# Side-chain swaps in a minibinder against a DUF3630 family protein

The target was a bacterial protein of the DUF3630 family. Its binding site combined hydrophobic side chains on helices with a neighbouring stretch of strands and loops, and carried several acidic residues.

Target sequence: MNIYQVRLDKEAVSLAIRGDIDVDRFDDFAEPLAVALDCRVLERQWGADRHQWLLDFEGCRLWLNFEFYGDVAWLASDREEDLEVLEFLASLLKPLIREEQP

Starting binder, 88 residues: GPPPGVSEEESRRRMQALLKRALRQFRKTIRRIEAVLRSAGYDERALRAHEAFLARMYDAILDLFSDDPDAHRQVDEIHRAFLKRRGL

A model of the two together, with the target as the first chain:
Amino acid sequence: MNIYQVRLDKEAVSLAIRGDIDVDRFDDFAEPLAVALDCRVLERQWGADRHQWLLDFEGCRLWLNFEFYGDVAWLASDREEDLEVLEFLASLLKPLIREEQP
Amino acid sequence: GPPPGVSEEESRRRMQALLKRALRQFRKTIRRIEAVLRSAGYDERALRAHEAFLARMYDAILDLFSDDPDAHRQVDEIHRAFLKRRGL
Repeated sequence: MNIYQVRLDKEAVSLAIRGDIDVDRFDDFAEPLAVALDCRVLERQWGADRHQWLLDFEGCRLWLNFEFYGDVAWLASDREEDLEVLEFLASLLKPLIREEQP
Repeated sequence: GPPPGVSEEESRRRMQALLKRALRQFRKTIRRIEAVLRSAGYDERALRAHEAFLARMYDAILDLFSDDPDAHRQVDEIHRAFLKRRGL
């Protein structure tokens, strides 16, 4: 799993994660990501136009999304009060961010 | 600064709830490390993974609560107790 950028969107209550993501092998990205965040994977959905995984971080339910024609995954919450949790998860990912070479 | 439409008091409550959640995770990771160390023929890869995560948790708590000396004291107390037990 390679991550190049993490960006918090406070208005959307979402955490964008740019990295090496293969749509046909999404589990090769999403499973190590869940381990790196110490999240339990509750659901794995392969939908018509996106992957959607339900993650649990210490009782906080977060959706990991990836649109099939996109290049960025994002963690989202239904609740505005979970923004601080996303900020913490962003901090957990910071040491894992790699430099992307052309 | 607090999100728009969120009072300073509500922001403080959310940050304290997050701290409790983060410290619970920190203690849980310590218990995982100690369980691995107690097992016969323990898995060194599992140990290193838990230790790496513990270090990232420690740094994340210090970073996000950088202006909260009480939060730093709480995580340091837990961490020092762990290191002391492990020195046995």

Every structure and outcome here came from computation, not from laboratory measurement.

The binder met the target with two helices. Helix 1 laid L18 and A22 against target F88 and offered basic side chains to target D38 and E58, both in loops. Helix 2 covered target F88, S91 and L92. Each candidate was made from, and compared with, the current lead, meaning the best design so far.

## Candidate 1: F53W

Binder F53, on helix 2, rested against target D38 and L92. With tryptophan there, predicted affinity was far lower. W53 kept D38 and hydrogen-bonded to the backbone of target A36 but left L92, suggesting that the larger ring could not sit in the same place.

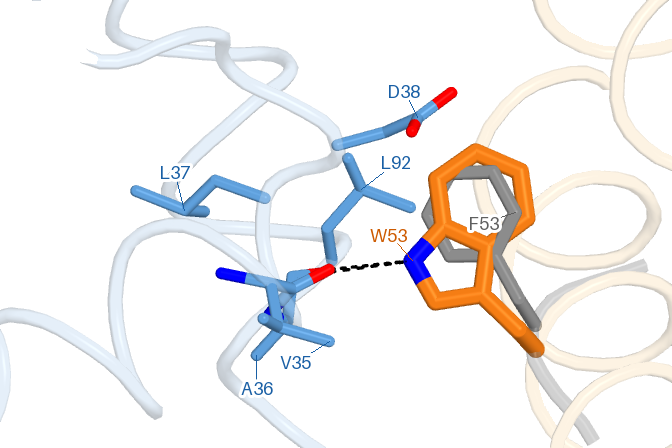
F53W near target A36, D38 and L92, with the old side chain gray, the new one orange and target residues blue. Here and below, any dashes link polar atoms that lie close in one sampled model; the text goes by what most predictions agree on, which may be fewer bonds.

## Candidate 2: L18Y/R21Y

On helix 1, L18 touched target E84, V85 and F88, while R21 hydrogen-bonded to the backbone of target E58. Two tyrosines sent predicted affinity much lower. The binder could not be placed reliably, so crowding was only a plausible guess, and neither swap could be blamed alone.

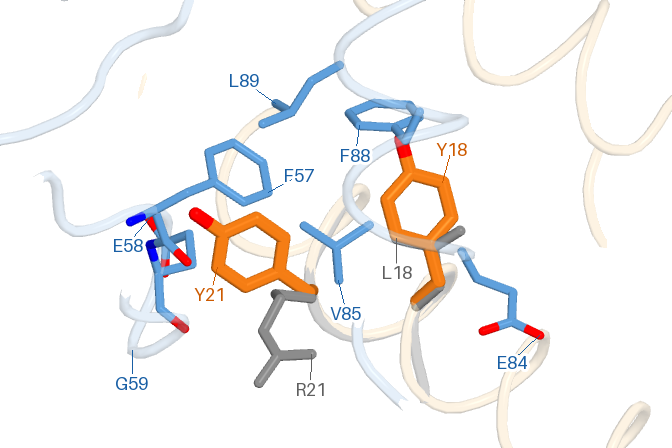
L18Y/R21Y laid onto the earlier design's pose, near target E58, E84, V85 and F88.

## Candidate 3: R21H

This swap changed only R21, the residue bonded to the backbone of target E58. Predicted affinity fell sharply. Histidine still touched E58 but made no hydrogen bond, probably because it lacked arginine's reach.

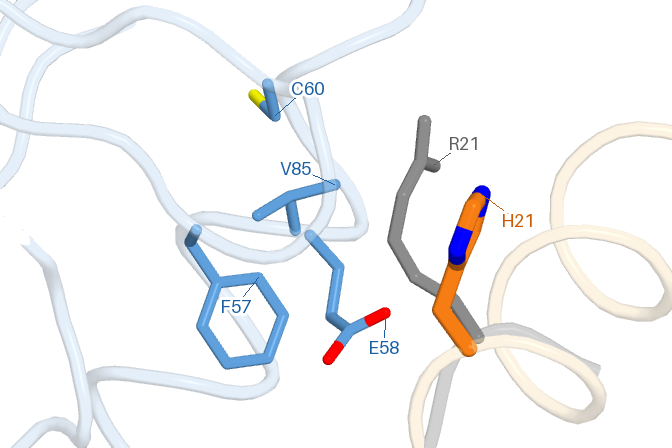
R21H beside target F57, E58 and C60.

## Candidate 4: D63E

Binder D63, on helix 2, hydrogen-bonded to target S91. Glutamate gave higher predicted affinity, and this candidate became the current lead. E63 kept that bond and added a salt bridge to target K94, which its extra methylene likely brought within range. Elsewhere, binder R21 gained contact with target C60, and binder R24 bonded to the backbone of target E58.

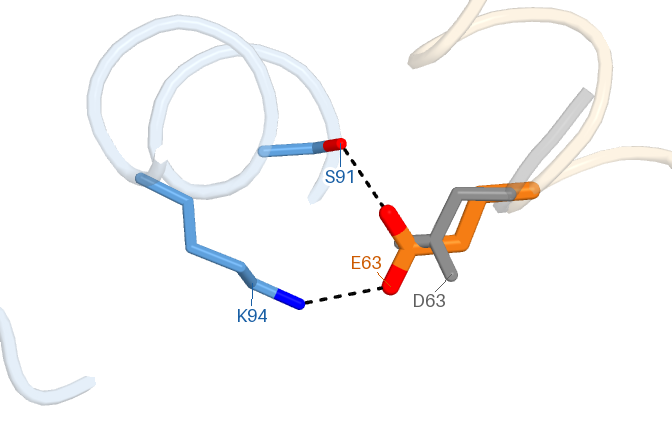
D63E with target S91 and K94.

## Candidate 5: R21K/R32H

In the current lead, R21 touched target E58 and C60, and R32, farther along helix 1, formed a salt bridge with target D38. The paired swaps lowered predicted affinity greatly. K21 kept the backbone bond to E58 but lost C60, H32 had no consistent partner, and binder R24 and K28 each lost a bond to target E58. A weakened polar network was the likely cause, though each swap's share was unclear.

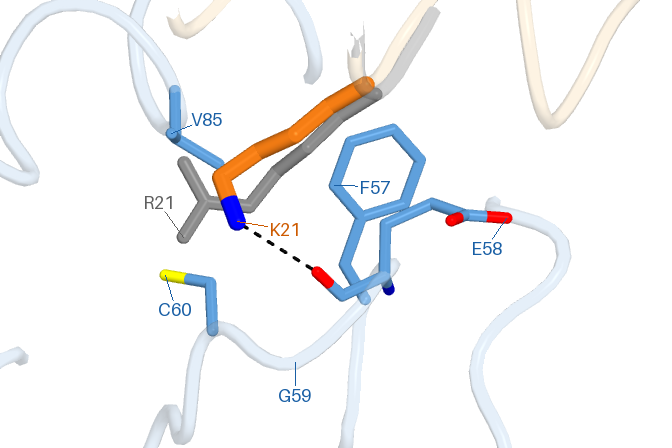
R21K beside target F57, E58 and C60.

## Candidate 6: K28Q

Binder K28, on helix 1, formed salt bridges with both target D38 and E58. Predicted affinity was much lower with glutamine. Q28 only grazed E58, and binder R21, R24 and F53 each lost a contact. A positive charge between the two acids apparently helped hold this region together.

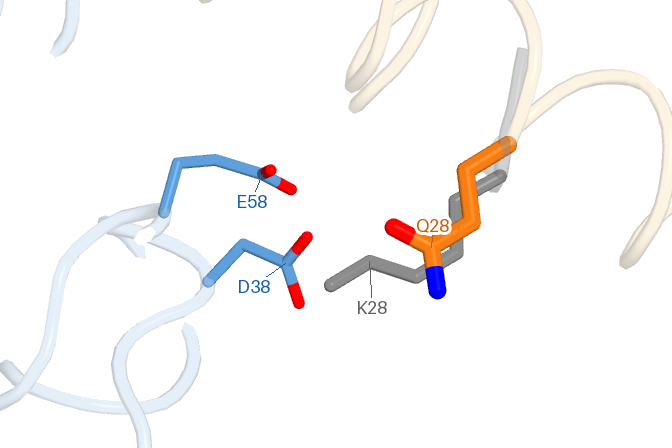
K28Q with target D38 and E58.

## Candidate 7: Q25Y/R32K

Q25, on helix 1, bonded to the backbone of target L37 and lay against target D38, F57 and E58; binder R32 paired with D38. Swapping both brought a large drop in predicted affinity. K32 kept the salt bridge, whereas Y25 lost the backbone bond and reached target F88, and binder R21 and R24 lost contacts. The ring may have disturbed its neighbours, although it was not tested alone.

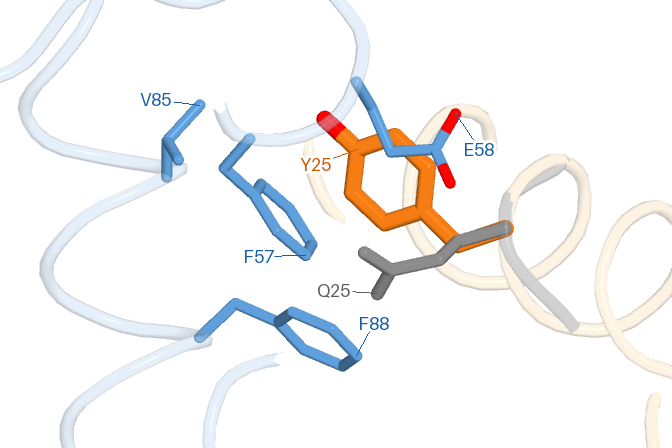
Q25Y near target F57, E58 and F88, with the old binder laid onto the new pose.

## Candidate 8: I61W

I61, on helix 2, sat against target F88. Tryptophan left predicted affinity far lower. No dependable pose emerged, perhaps because there was too little room beside F88 for so large a ring.

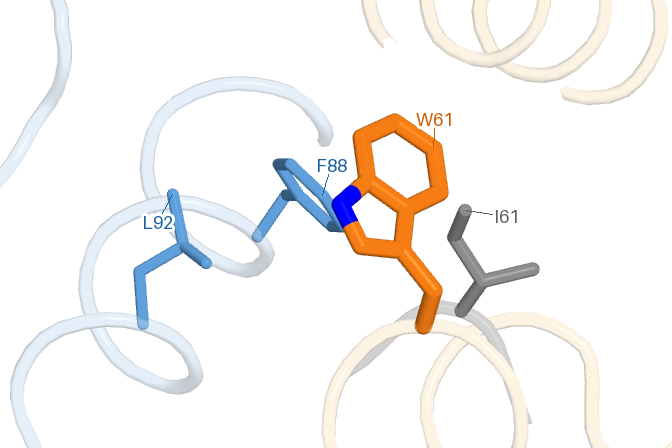
I61W laid onto the earlier design's pose, with target F88 and L92.

## Candidate 9: M57V/L64V

On helix 2, M57 contacted target F88 and L92, and L64 contacted target E87 and F88. Predicted affinity rose with the two valines, and both were carried forward alongside D63E. V57 only brushed its former partners, and V64 kept F88 alone. These reduced contacts did not explain the gain, although smaller side chains may have let the helix settle more comfortably.

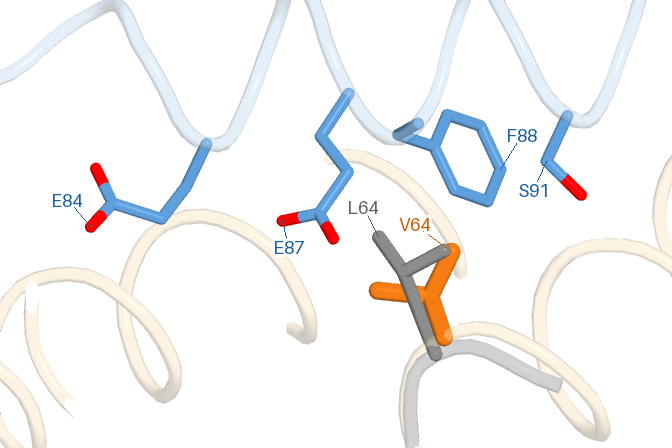
L64V near target E87, F88 and S91.

## Candidate 10: R14S/A60Q

R14, on helix 1, made a salt bridge with target E84 and bonded to the backbone of target E80. A60, on helix 2, nestled against target F88, S91 and L92. This candidate had much lower predicted affinity. Its placement was too uncertain to read contacts from, but losing the charge pair or crowding alanine's small space could each have contributed.

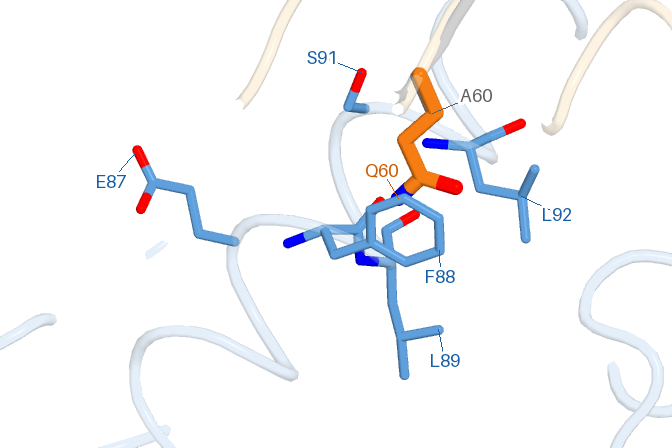
A60Q laid onto the earlier design's pose, near target F88, S91 and L92.

## Candidate 11: L18E/E63I

Binder L18 lay against target E84, V85 and F88, while binder E63 engaged target S91 and K94. Predicted affinity dropped steeply, and no trustworthy pose was obtained. An acid at position 18 would probably suit neither the greasy surface nor E84, and isoleucine could not make glutamate's polar bonds. Either swap might have been enough.

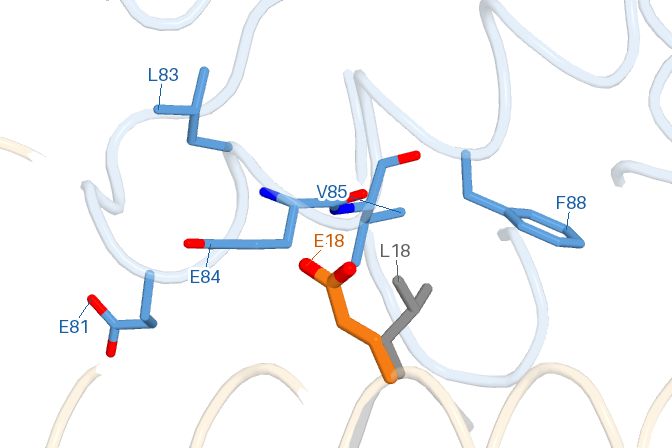
L18E laid onto the earlier design's pose, near target E84, V85 and F88.

## Candidate 12: R32H/I61W

Binder R32 paired with target D38, and binder I61 touched target F88. The result was far lower predicted affinity, with the binder's position unresolved. I61W had done the same alone in an earlier lead, so this said little about histidine at position 32.

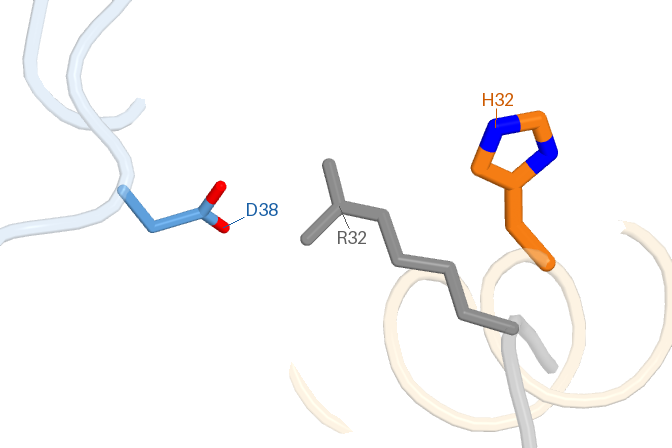
R32H laid onto the earlier design's pose, with target D38.

## Candidate 13: F53V

In the current lead, F53 touched target L37, D38 and L92. Valine left predicted affinity essentially unchanged and was not kept. V53 made no lasting contact, while binder V57 gained packing against target L92 and binder Q25 lost it against target E58. The phenyl ring thus seemed dispensable here, suggesting that tryptophan had suffered mainly from its bulk.

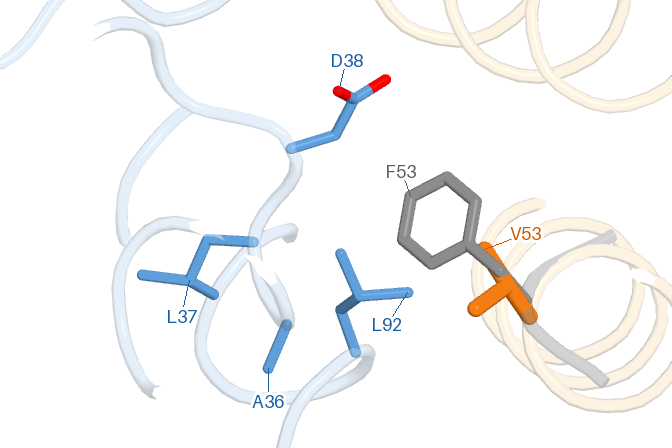
F53V near target L37, D38 and L92.

## Candidate 14: L18F/R21H

Binder L18 contacted target E84, V85 and F88, and binder R21 held target E58 and C60. Predicted affinity came out much lower. F18 kept leucine's partners and added target F57, but H21 scarcely reached E58, and binder R14 and R24 lost their bonds to the target backbone. R21H, already costly alone, could account for the fall, leaving phenylalanine's effect unknown.

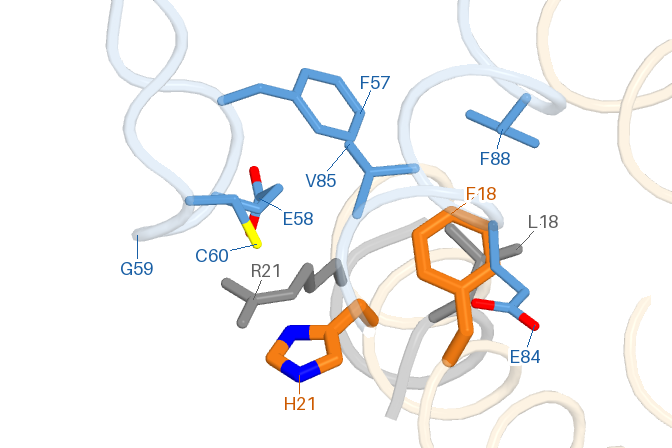
L18F/R21H near target F57, E58, V85 and F88.

## Candidate 15: M15Y/R21N

M15, on helix 1, leaned on target E84, while binder R21 bonded to the backbone of target E58. Together the swaps gave lower predicted affinity. Y15 added a hydrogen bond to target E87, but N21 made only glancing contact with E58, and binder R24 lost its backbone bond there. Shortening residue 21 probably outweighed anything the tyrosine offered.

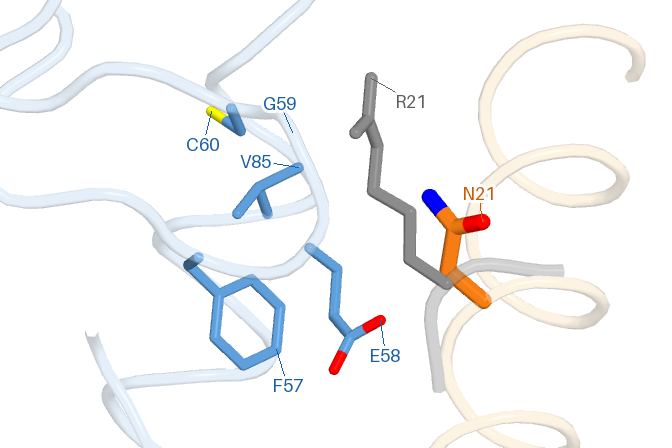
R21N beside target F57, E58 and C60.

## Candidate 16: S11Y/Q25L

S11, on helix 1, had no regular target partner; binder Q25 bonded to the backbone of target L37 and touched target F57 and E58. Predicted affinity was higher, and both swaps joined the current lead. Y11 reached target E84, while L25 gave up the hydrogen bond and lay against target D38, F57 and E58. Added packing at either position may have helped, but their contributions were not separated.

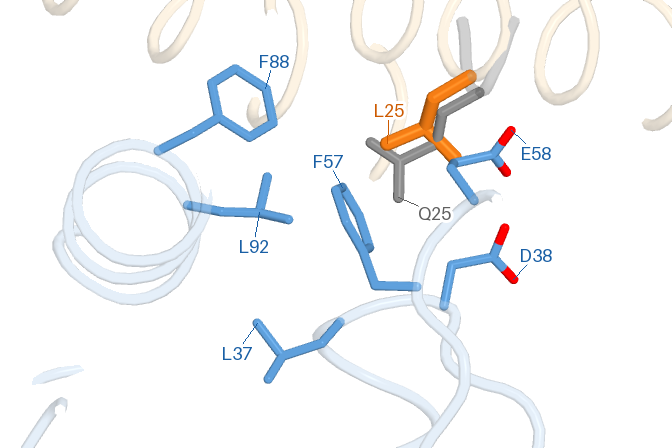
Q25L near target L37, D38, F57 and E58.

## The final design

Candidate 16 was the best overall. It carried S11Y/Q25L/M57V/D63E/L64V, had a confidently modelled interface, and its predicted affinity was far higher than that of the start.

Final sequence: GPPPGVSEEEYRRRMQALLKRALRLFRKTIRRIEAVLRSAGYDERALRAHEAFLARVYDAILEVFSDDPDAHRQVDEIHRAFLKRRGL

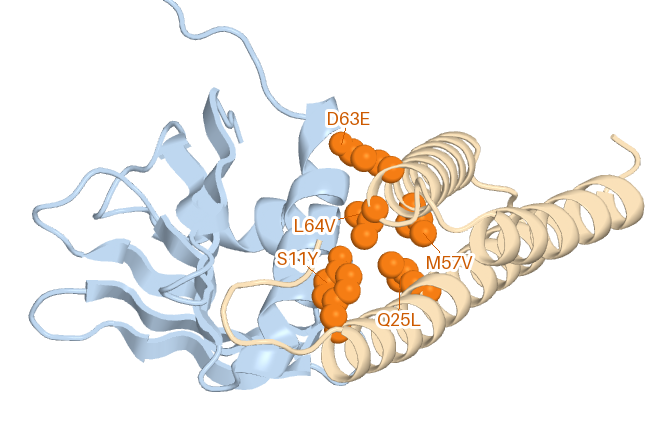
The whole final complex, with the target pale blue, the binder pale orange and side chains that differ from the start as orange spheres.

## What this target wants from a binder

At target D38 and E58, the predictions favored long, positively charged binder side chains. The clearest cases were R21 and K28, where single swaps sharply lowered predicted affinity; every candidate lacking R21 fell behind, even one with lysine. Binder R24 and R32 completed this network, and R14 paired with target E84, though none of the three was changed alone. Opposite target S91 and K94, binder position 63 did better with glutamate than with the shorter aspartate.

Around target F88, the predictions favored small to medium hydrophobic residues: binder L18, A22, A60, I61 and V64. Binder V57 and V64 were supported only as a pair, as were Y11 and L25, while position 53 accepted either phenylalanine or valine.

The predictions argued against tryptophan at binder positions 53 and 61, and against shortening or neutralizing the basic residues facing target E58. New contacts alone were a poor guide: W53, F18 and Y15 each gained one in a candidate with lower predicted affinity.